Q: What surface does the binder cover?

A: A patch on ribose 5-phosphate isomerase B from the Bacteroidota/Chlorobiota group, made of one helix face and the neighboring strand and loops. The structures and binding effects described here may be believable, but all are computed, not measured.

Q: The target sequence is: MGVEFRTAGQADTPPPKPTGPRKVAIGSDHGGFALKAELTPFLESLGWAVHDVGTHSEESCDYPDFAYATARMVADGRARLGIMIDGAGLGSAMVCNKVYRIRAASPYNEFTAWNARAHNDANVLTLGSRTLGIEVCKSIVRVFLETDFEGGRHAKRVGKISDVDEAYRGKQ

The starting minibinder, with 65 residues, is: MDVKALEDLIMLRAHSNKWTYDEAAEHLKKETKKLRAKGDLKLAKIYQEAYEIFVRKAEEKRRRQ

The predicted pose of the binder on its target:
Amino acid sequence: MGVEFRTAGQADTPPPKPTGPRKVAIGSDHGGFALKAELTPFLESLGWAVHDVGTHSEESCDYPDFAYATARMVADGRARLGIMIDGAGLGSAMVCNKVYRIRAASPYNEFTAWNARAHNDANVLTLGSRTLGIEVCKSIVRVFLETDFEGGRHAKRVGKISDVDEAYRGKQ
Amino acid sequence: MDVKALEDLIMLRAHSNKWTYDEAAEHLKKETKKLRAKGDLKLAKIYQEAYEIFVRKAEEKRRRQ
Repeated sequence: MGVEFRTAGQADTPPPKPTGPRKVAIGSDHGGFALKAELTPFLESLGWAVHDVGTHSEESCDYPDFAYATARMVADGRARLGIMIDGAGLGSAMVCNKVYRIRAASPYNEFTAWNARAHNDANVLTLGSRTLGIEVCKSIVRVFLETDFEGGRHAKRVGKISDVDEAYRGKQ
Repeated sequence: MDVKALEDLIMLRAHSNKWTYDEAAEHLKKETKKLRAKGDLKLAKIYQEAYEIFVRKAEEKRRRQ
């Protein structure tokens, strides 16, 4: 079965900047719950309204449920950006990337957090609570939330990510 | 957490567990009870509202069959 591609949007025109209040959706499974609790006041201190989609305790749960809820907040325009935390952050990124219009990234330092926003226009960040210390996580989330997409040549490449997504939407 | 986010979460969970809407509602009813017992009344209200949504979904499905 061949893949159909649509022309990317105007490659040299940056996407419109997000509008509305500074709101970030945050989610976790049980393994990320403590880290989410530590990050929430930090995010608020940066001037972001935080919308916590759960989990709400350390009781065992399935990370895909909360990754999906986090991604839906962003995809539906109810949060500007999203943060999802599980043990390694990788499975959550996979789930988020199945949601239409979501580009999730799993940065592991300031540079990768910056690149996810500046060059990839990522709108959901995933973190691993078992792989990253709290100070590294604070550094990552600060950079992610404060970095704008640069547009230009990067818009053309991000458009190709969108083209792949569109080519497979609704196909089985 | 708000009711829309919870609805989205429960829809996925119901799909994965092959729950009917009535079973999803029962799950939400049990969780509401736990939250009230813990004194988390704000979250319990949100879960109660989601419960009502899934009760309505179940009724609507029966009406169309």

What comes of A5→L/L9→V in the binder's first helix?

A: The candidate is a better predicted binder and becomes the baseline. The starting design has no reliable placement on the target, whereas now L5 rests against target V53, A69 and M73, and V9 against D65 and A69. This comparison alone cannot tell which change helps.

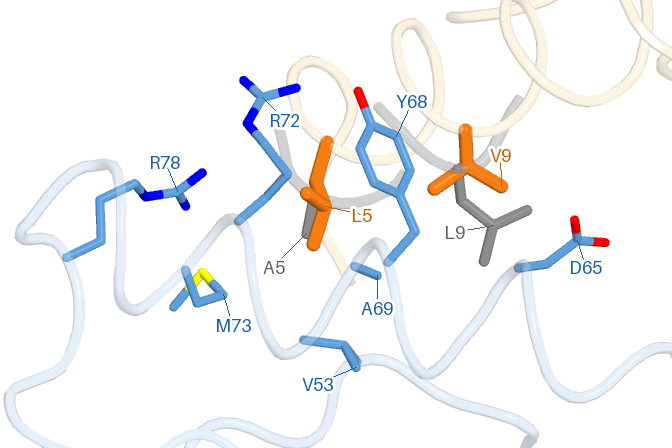
A5→L/L9→V near target V53, D65, A69 and M73, with old side chains gray, new ones orange and target residues blue. In every panel, a dashed line is a polar contact in that particular model; the text follows the consensus of the predictions, so the two can differ.

Q: What about V9→E?

A: It is predicted to destabilize the complex greatly, so valine stays. V9 lies against target D65 and A69, but with glutamate the binder's position becomes uncertain. Putting a negative charge beside D65 is a likely cause.

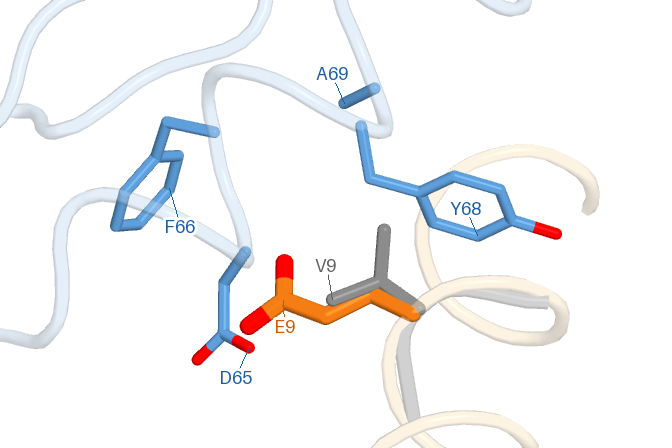
V9→E, overlaid on the earlier pose, near target D65 and A69.

Q: And R13→E in the first helix with K38→R in the second?

A: That pair ranks far worse and is dropped. In the baseline, binder R13 forms a salt bridge with target D65, and binder K38 another with target E59. The candidate has no dependable binding mode. Reversing the charge facing D65 looks more disruptive than exchanging lysine for arginine, but the effects are not separated.

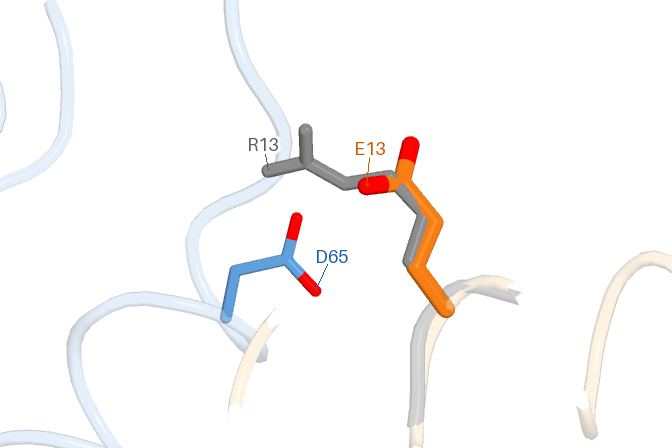
R13→E, overlaid on the earlier pose, beside target D65.

Q: How does L5→A fare?

A: It is predicted to bind more tightly and becomes the baseline. Alanine keeps the contact with target V53 and gives up A69 and M73, while binder V9 also leaves A69. In exchange, binder K4 meets target R78, and binder D8 settles against Y68 and A69. Perhaps leucine holds those neighbors away from the surface. The design now differs from the start only by L9→V, so that change is useful by itself.

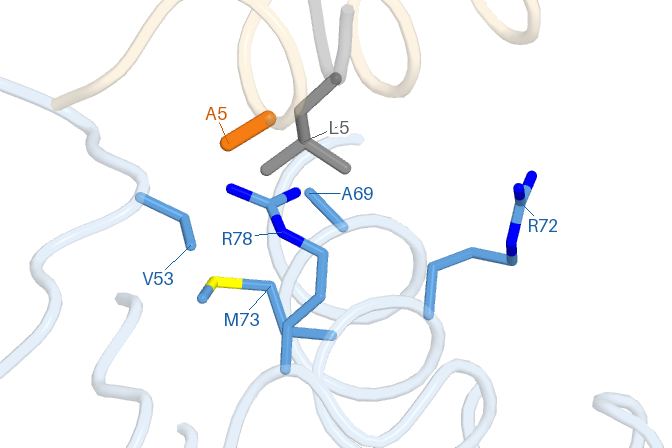
L5→A among target V53, A69 and M73.

Q: What happens with L12→P/Y47→Q?

A: The candidate is a far poorer predicted binder. Binder L12 normally lies against target P64 and Y68, and Y47, in the third helix, against target H56. With both replaced, no trustworthy arrangement emerges. Proline could distort the first helix and glutamine removes an aromatic ring, so either might be responsible.

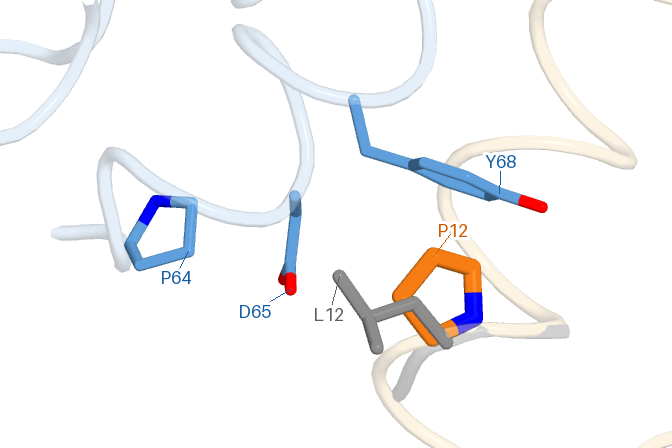
L12→P, overlaid on the earlier pose, near target P64 and Y68.

Q: And A5→L/L12→I?

A: This is computed to be strongly unfavorable. L5 again reaches beyond target V53 to A69 and M73, and again the contacts of binder K4 with R78 and of D8 with Y68 and A69 are missing. I12 keeps target Y68 but loses P64. Leucine at position 5 alone carries a more moderate cost, which suggests that isoleucine, branching close to the backbone, adds a penalty.

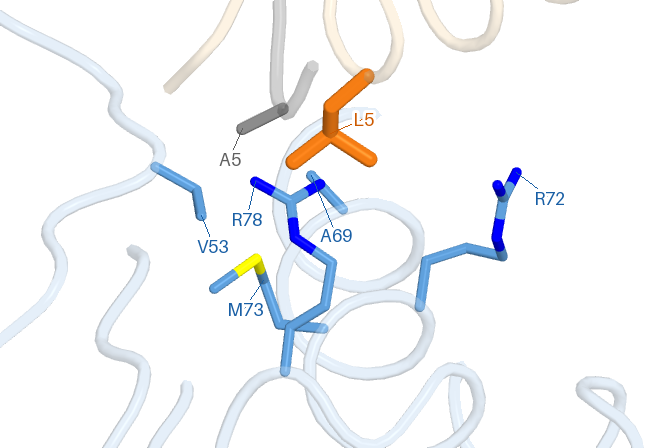
A5→L among target V53, A69 and M73.

Q: What does L43→F do in the third helix?

A: It ranks worse, so leucine stays. Both side chains lie against target H56, and the candidate even gains a hydrogen bond from binder D2 to target H51. The contacts do not explain the decline.

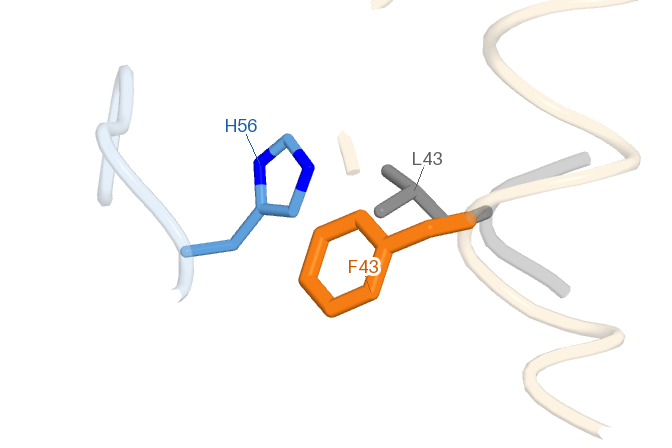
L43→F beside target H56.

Q: What about K4→L/L43→D?

A: Together they are predicted to destabilize the complex severely. L4 removes a positive charge near target R78 but only grazes that residue, and D43 loses the hold on H56. The binder shifts: its M1 trades a backbone hydrogen bond with target D52 for one with H56 and touches F66, while its D2 trades a salt bridge with R78 for a hydrogen bond with H51. Binder D8 also leaves Y68. Neither change can be blamed alone.

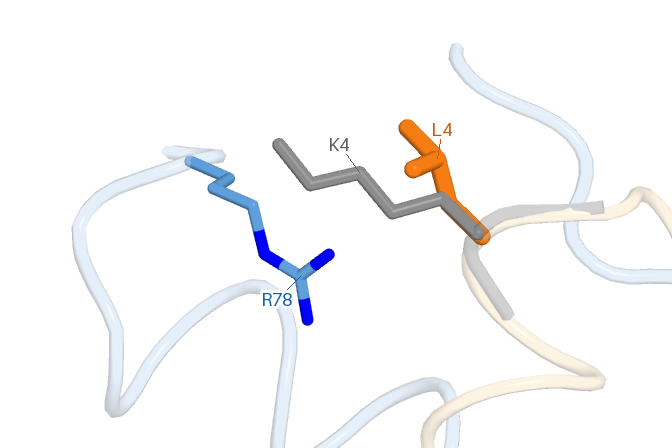
K4→L near target R78, with the old binder overlaid on the new pose.

Q: How does D8→Q compare with the baseline?

A: It is predicted to bind much more weakly. Binder D8 nestles against target Y68, A69 and R72 and forms a salt bridge with R72, although target D76 puts another negative charge nearby. With the longer, neutral glutamine, the binder cannot be placed reliably. The attraction to R72 seems to outweigh any repulsion from D76.

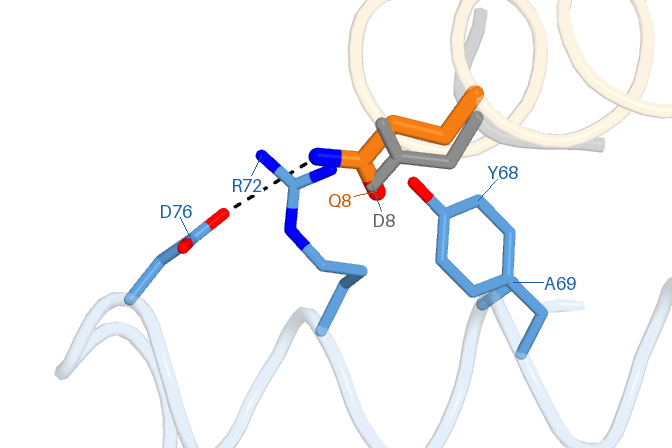
D8→Q near target Y68, A69, R72 and D76.

Q: And R13→Y?

A: Tyrosine ranks far worse. It cannot reproduce arginine's salt bridge with target D65, and the docking becomes uncertain. The lost charge, the bulky ring or both could be the cause.

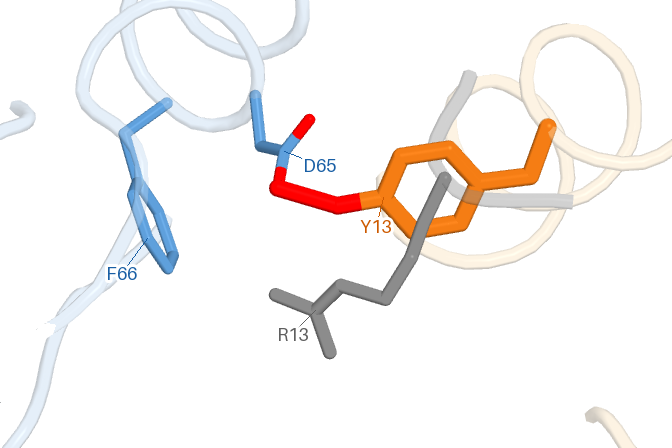
R13→Y near target D65 and F66.

Q: What comes of D8→N?

A: It is a much poorer predicted binder. Asparagine is close to aspartate in size and still touches target Y68, A69 and R72. What disappears is the salt bridge with R72, along with the repulsion from D76. With the shape nearly preserved, this is good evidence that the negative charge matters.

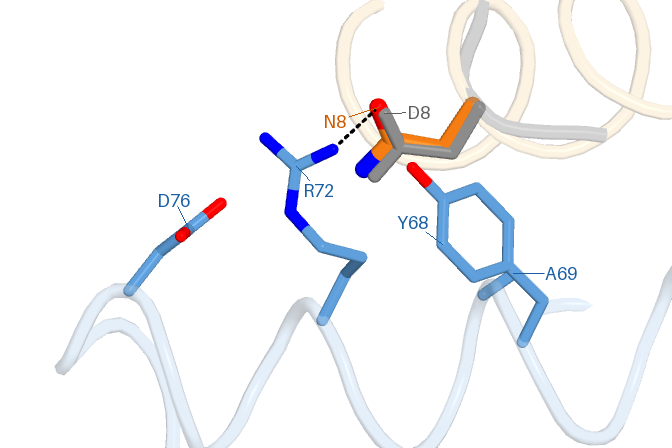
D8→N near target Y68, A69, R72 and D76.

Q: What about D8→E/Y47→W?

A: The combination is computed to be highly unfavorable. No convincing placement remains to show whether E8 could pair with target R72 as aspartate does, or whether W47 could replace tyrosine against H56. Both changes keep the general chemistry while adding size, so crowding is possible at either site.

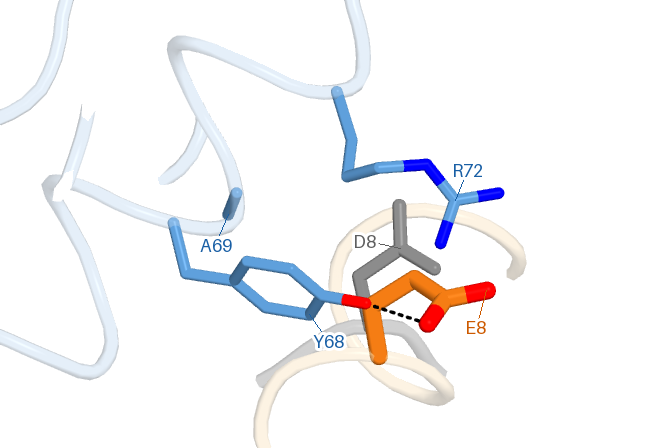
D8→E near target Y68, A69 and R72.

Q: How does L12→M fare?

A: It is predicted to bind more weakly, and leucine stays. Methionine keeps the contacts with target P64 and Y68 and also reaches D65. That extra reach may offer little, since it brings a flexible, nonpolar chain against a charged residue.

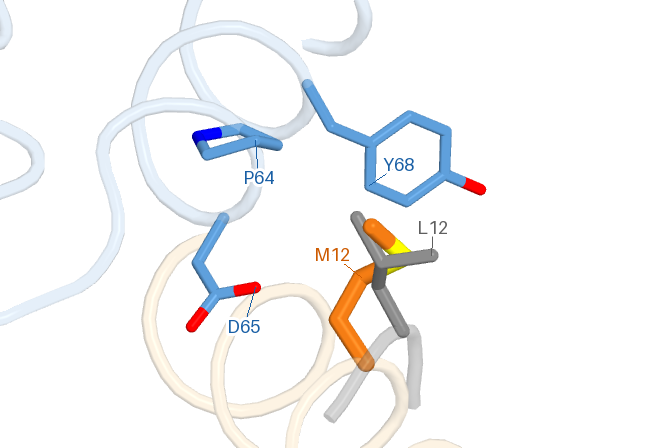
L12→M among target P64, D65 and Y68.

Q: And L12→M/R13→E?

A: This ranks worse than the baseline, in the same broad range as L12→M alone. M12 again touches target P64, D65 and Y68. E13 loses the salt bridge and only brushes D65, while binder D8 is no longer close to target D76. The binder stays docked despite the charge reversal, so the R13 salt bridge appears dispensable in this setting. The contacts leave it unclear why the earlier replacements of R13 fare worse.

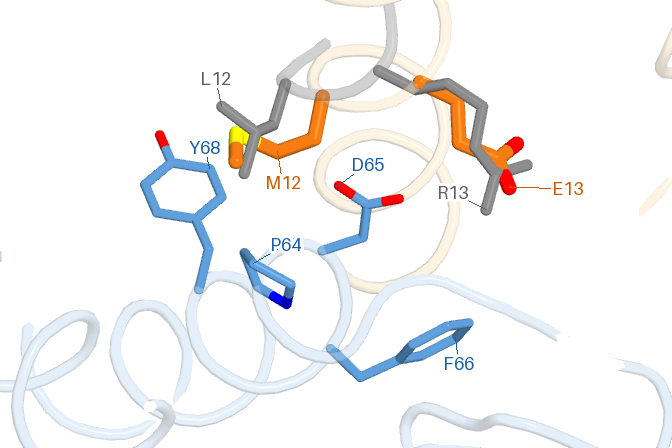
L12→M/R13→E near target P64, D65, F66 and Y68.

Q: What happens with A5→G/Y47→M?

A: The pair is predicted to destabilize the complex greatly, and it leaves the binder without a well-defined position. Glycine removes the methyl group that meets target V53 and tends to loosen helices, while methionine replaces the ring lying against H56. Either could contribute.

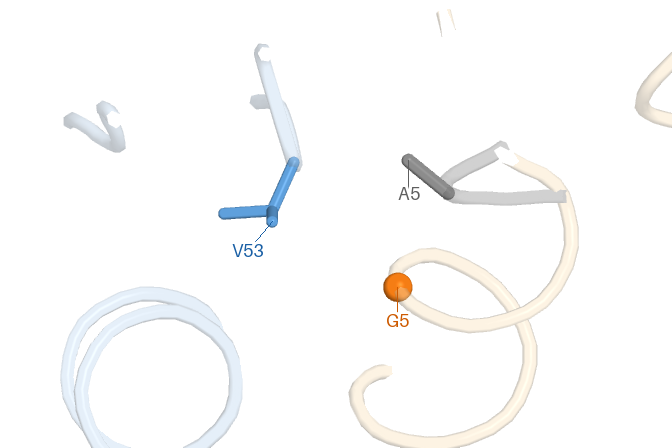
A5→G beside target V53.

Q: What does K4→D do?

A: It ranks about the same and is not carried forward. K4 lies against target R78 despite their shared positive charge, whereas D4 hardly reaches it. R78 switches its salt bridge from binder D2 to binder D8, and binder M11 picks up target V3 and F5. The gains and losses may simply cancel.

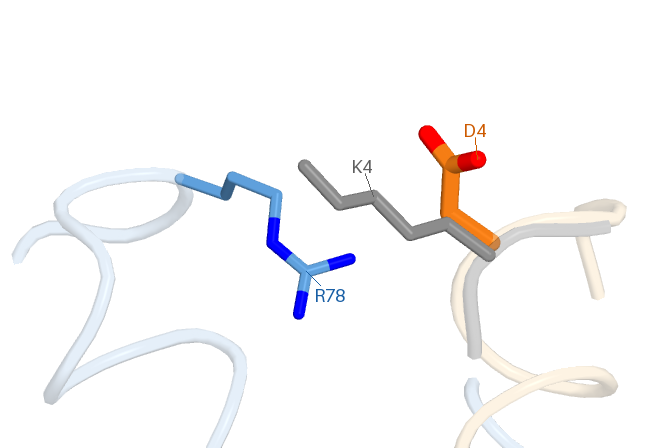
K4→D beside target R78.

Q: And A5→N?

A: Asparagine is predicted to bind much more tightly, and this candidate becomes the baseline. N5 keeps alanine's contact with target V53 and adds a hydrogen bond to H51 in the strand. Binder D8 loses touch with A69 but also escapes the nearby charge of D76. Asparagine is about as long as leucine, so the likely advantage is its polar amide, which finds a partner that neither leucine nor alanine can bond with.

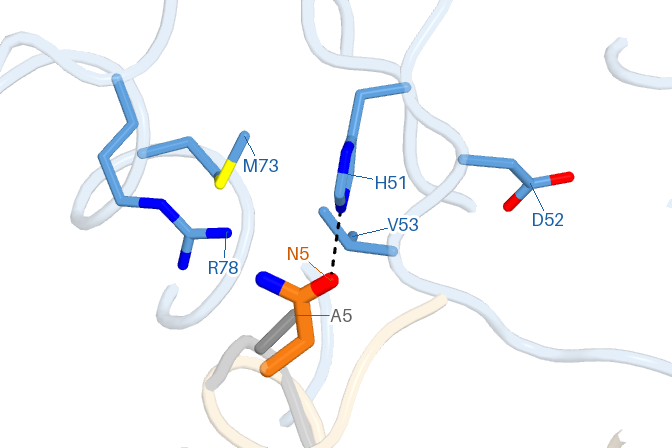
A5→N near target H51, D52 and V53.

Q: What about L12→P?

A: It is computed to be very unfavorable and is not kept. L12 rests on target Y68 in this baseline, and with proline there is no credible docking. Proline lacks the backbone NH that a helix needs for hydrogen bonding, so it probably disturbs the helix carrying most of the interface. It could therefore account for the L12→P/Y47→Q result by itself, leaving the effect of Y47→Q unknown.

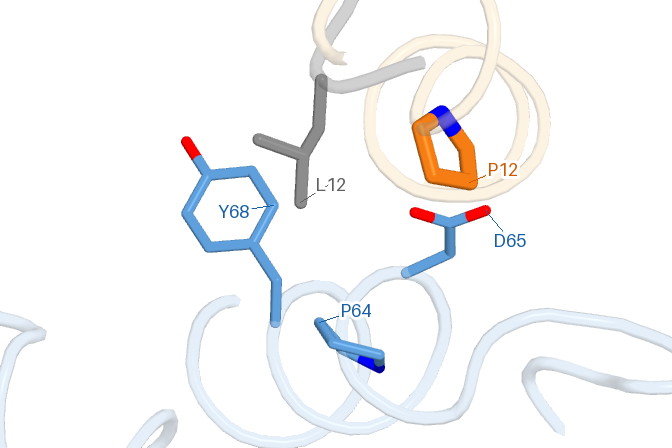
L12→P, overlaid on the earlier pose, near target P64, D65 and Y68.

Q: Which design ranks best overall?

A: The one carrying A5→N/L9→V relative to the start. It is a far better predicted binder than the starting design, and its interface is modelled with confidence.

Its sequence is: MDVKNLEDVIMLRAHSNKWTYDEAAEHLKKETKKLRAKGDLKLAKIYQEAYEIFVRKAEEKRRRQ

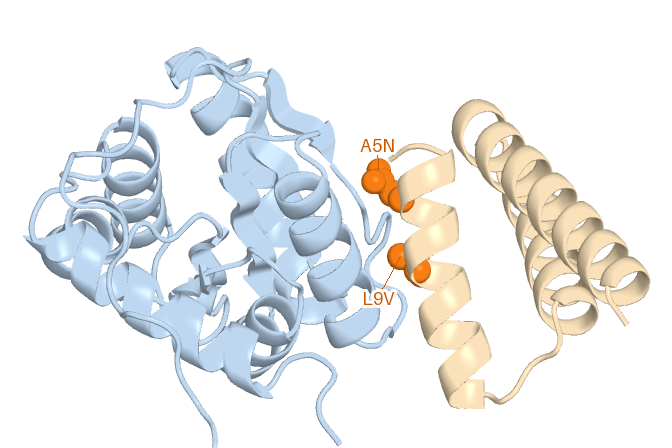
The whole final complex, with the target pale blue, the binder pale orange and the A5→N/L9→V side chains as orange spheres.

Q: What does this target want from a binder?

A: The predictions favor an intact first helix with compact, well-matched side chains. Binder position 5 does best with asparagine, which hydrogen bonds to target H51 while touching V53. Position 8 favors aspartate, lying against Y68 and paired with R72. Position 9 suits a small hydrophobic valine against D65 and F66, and position 12 prefers leucine against Y68. Arginine at 13, paired with D65, is worth keeping, though its importance seems to depend on context.

Around that core, binder M1 makes a backbone hydrogen bond with target D52, and binder D2 pairs with R78. Position 4 accepts lysine or aspartate. In the third helix, L43 and Y47 cover target H56, although Y47 is never changed alone, so its requirements remain uncertain.

The predictions argue against leucine at 5, a neutral amide at 8, glutamate at 9, proline or methionine at 12, tyrosine at 13 and phenylalanine at 43. They favor side chains that fit and find the appropriate polar partner over those that merely touch more of the target.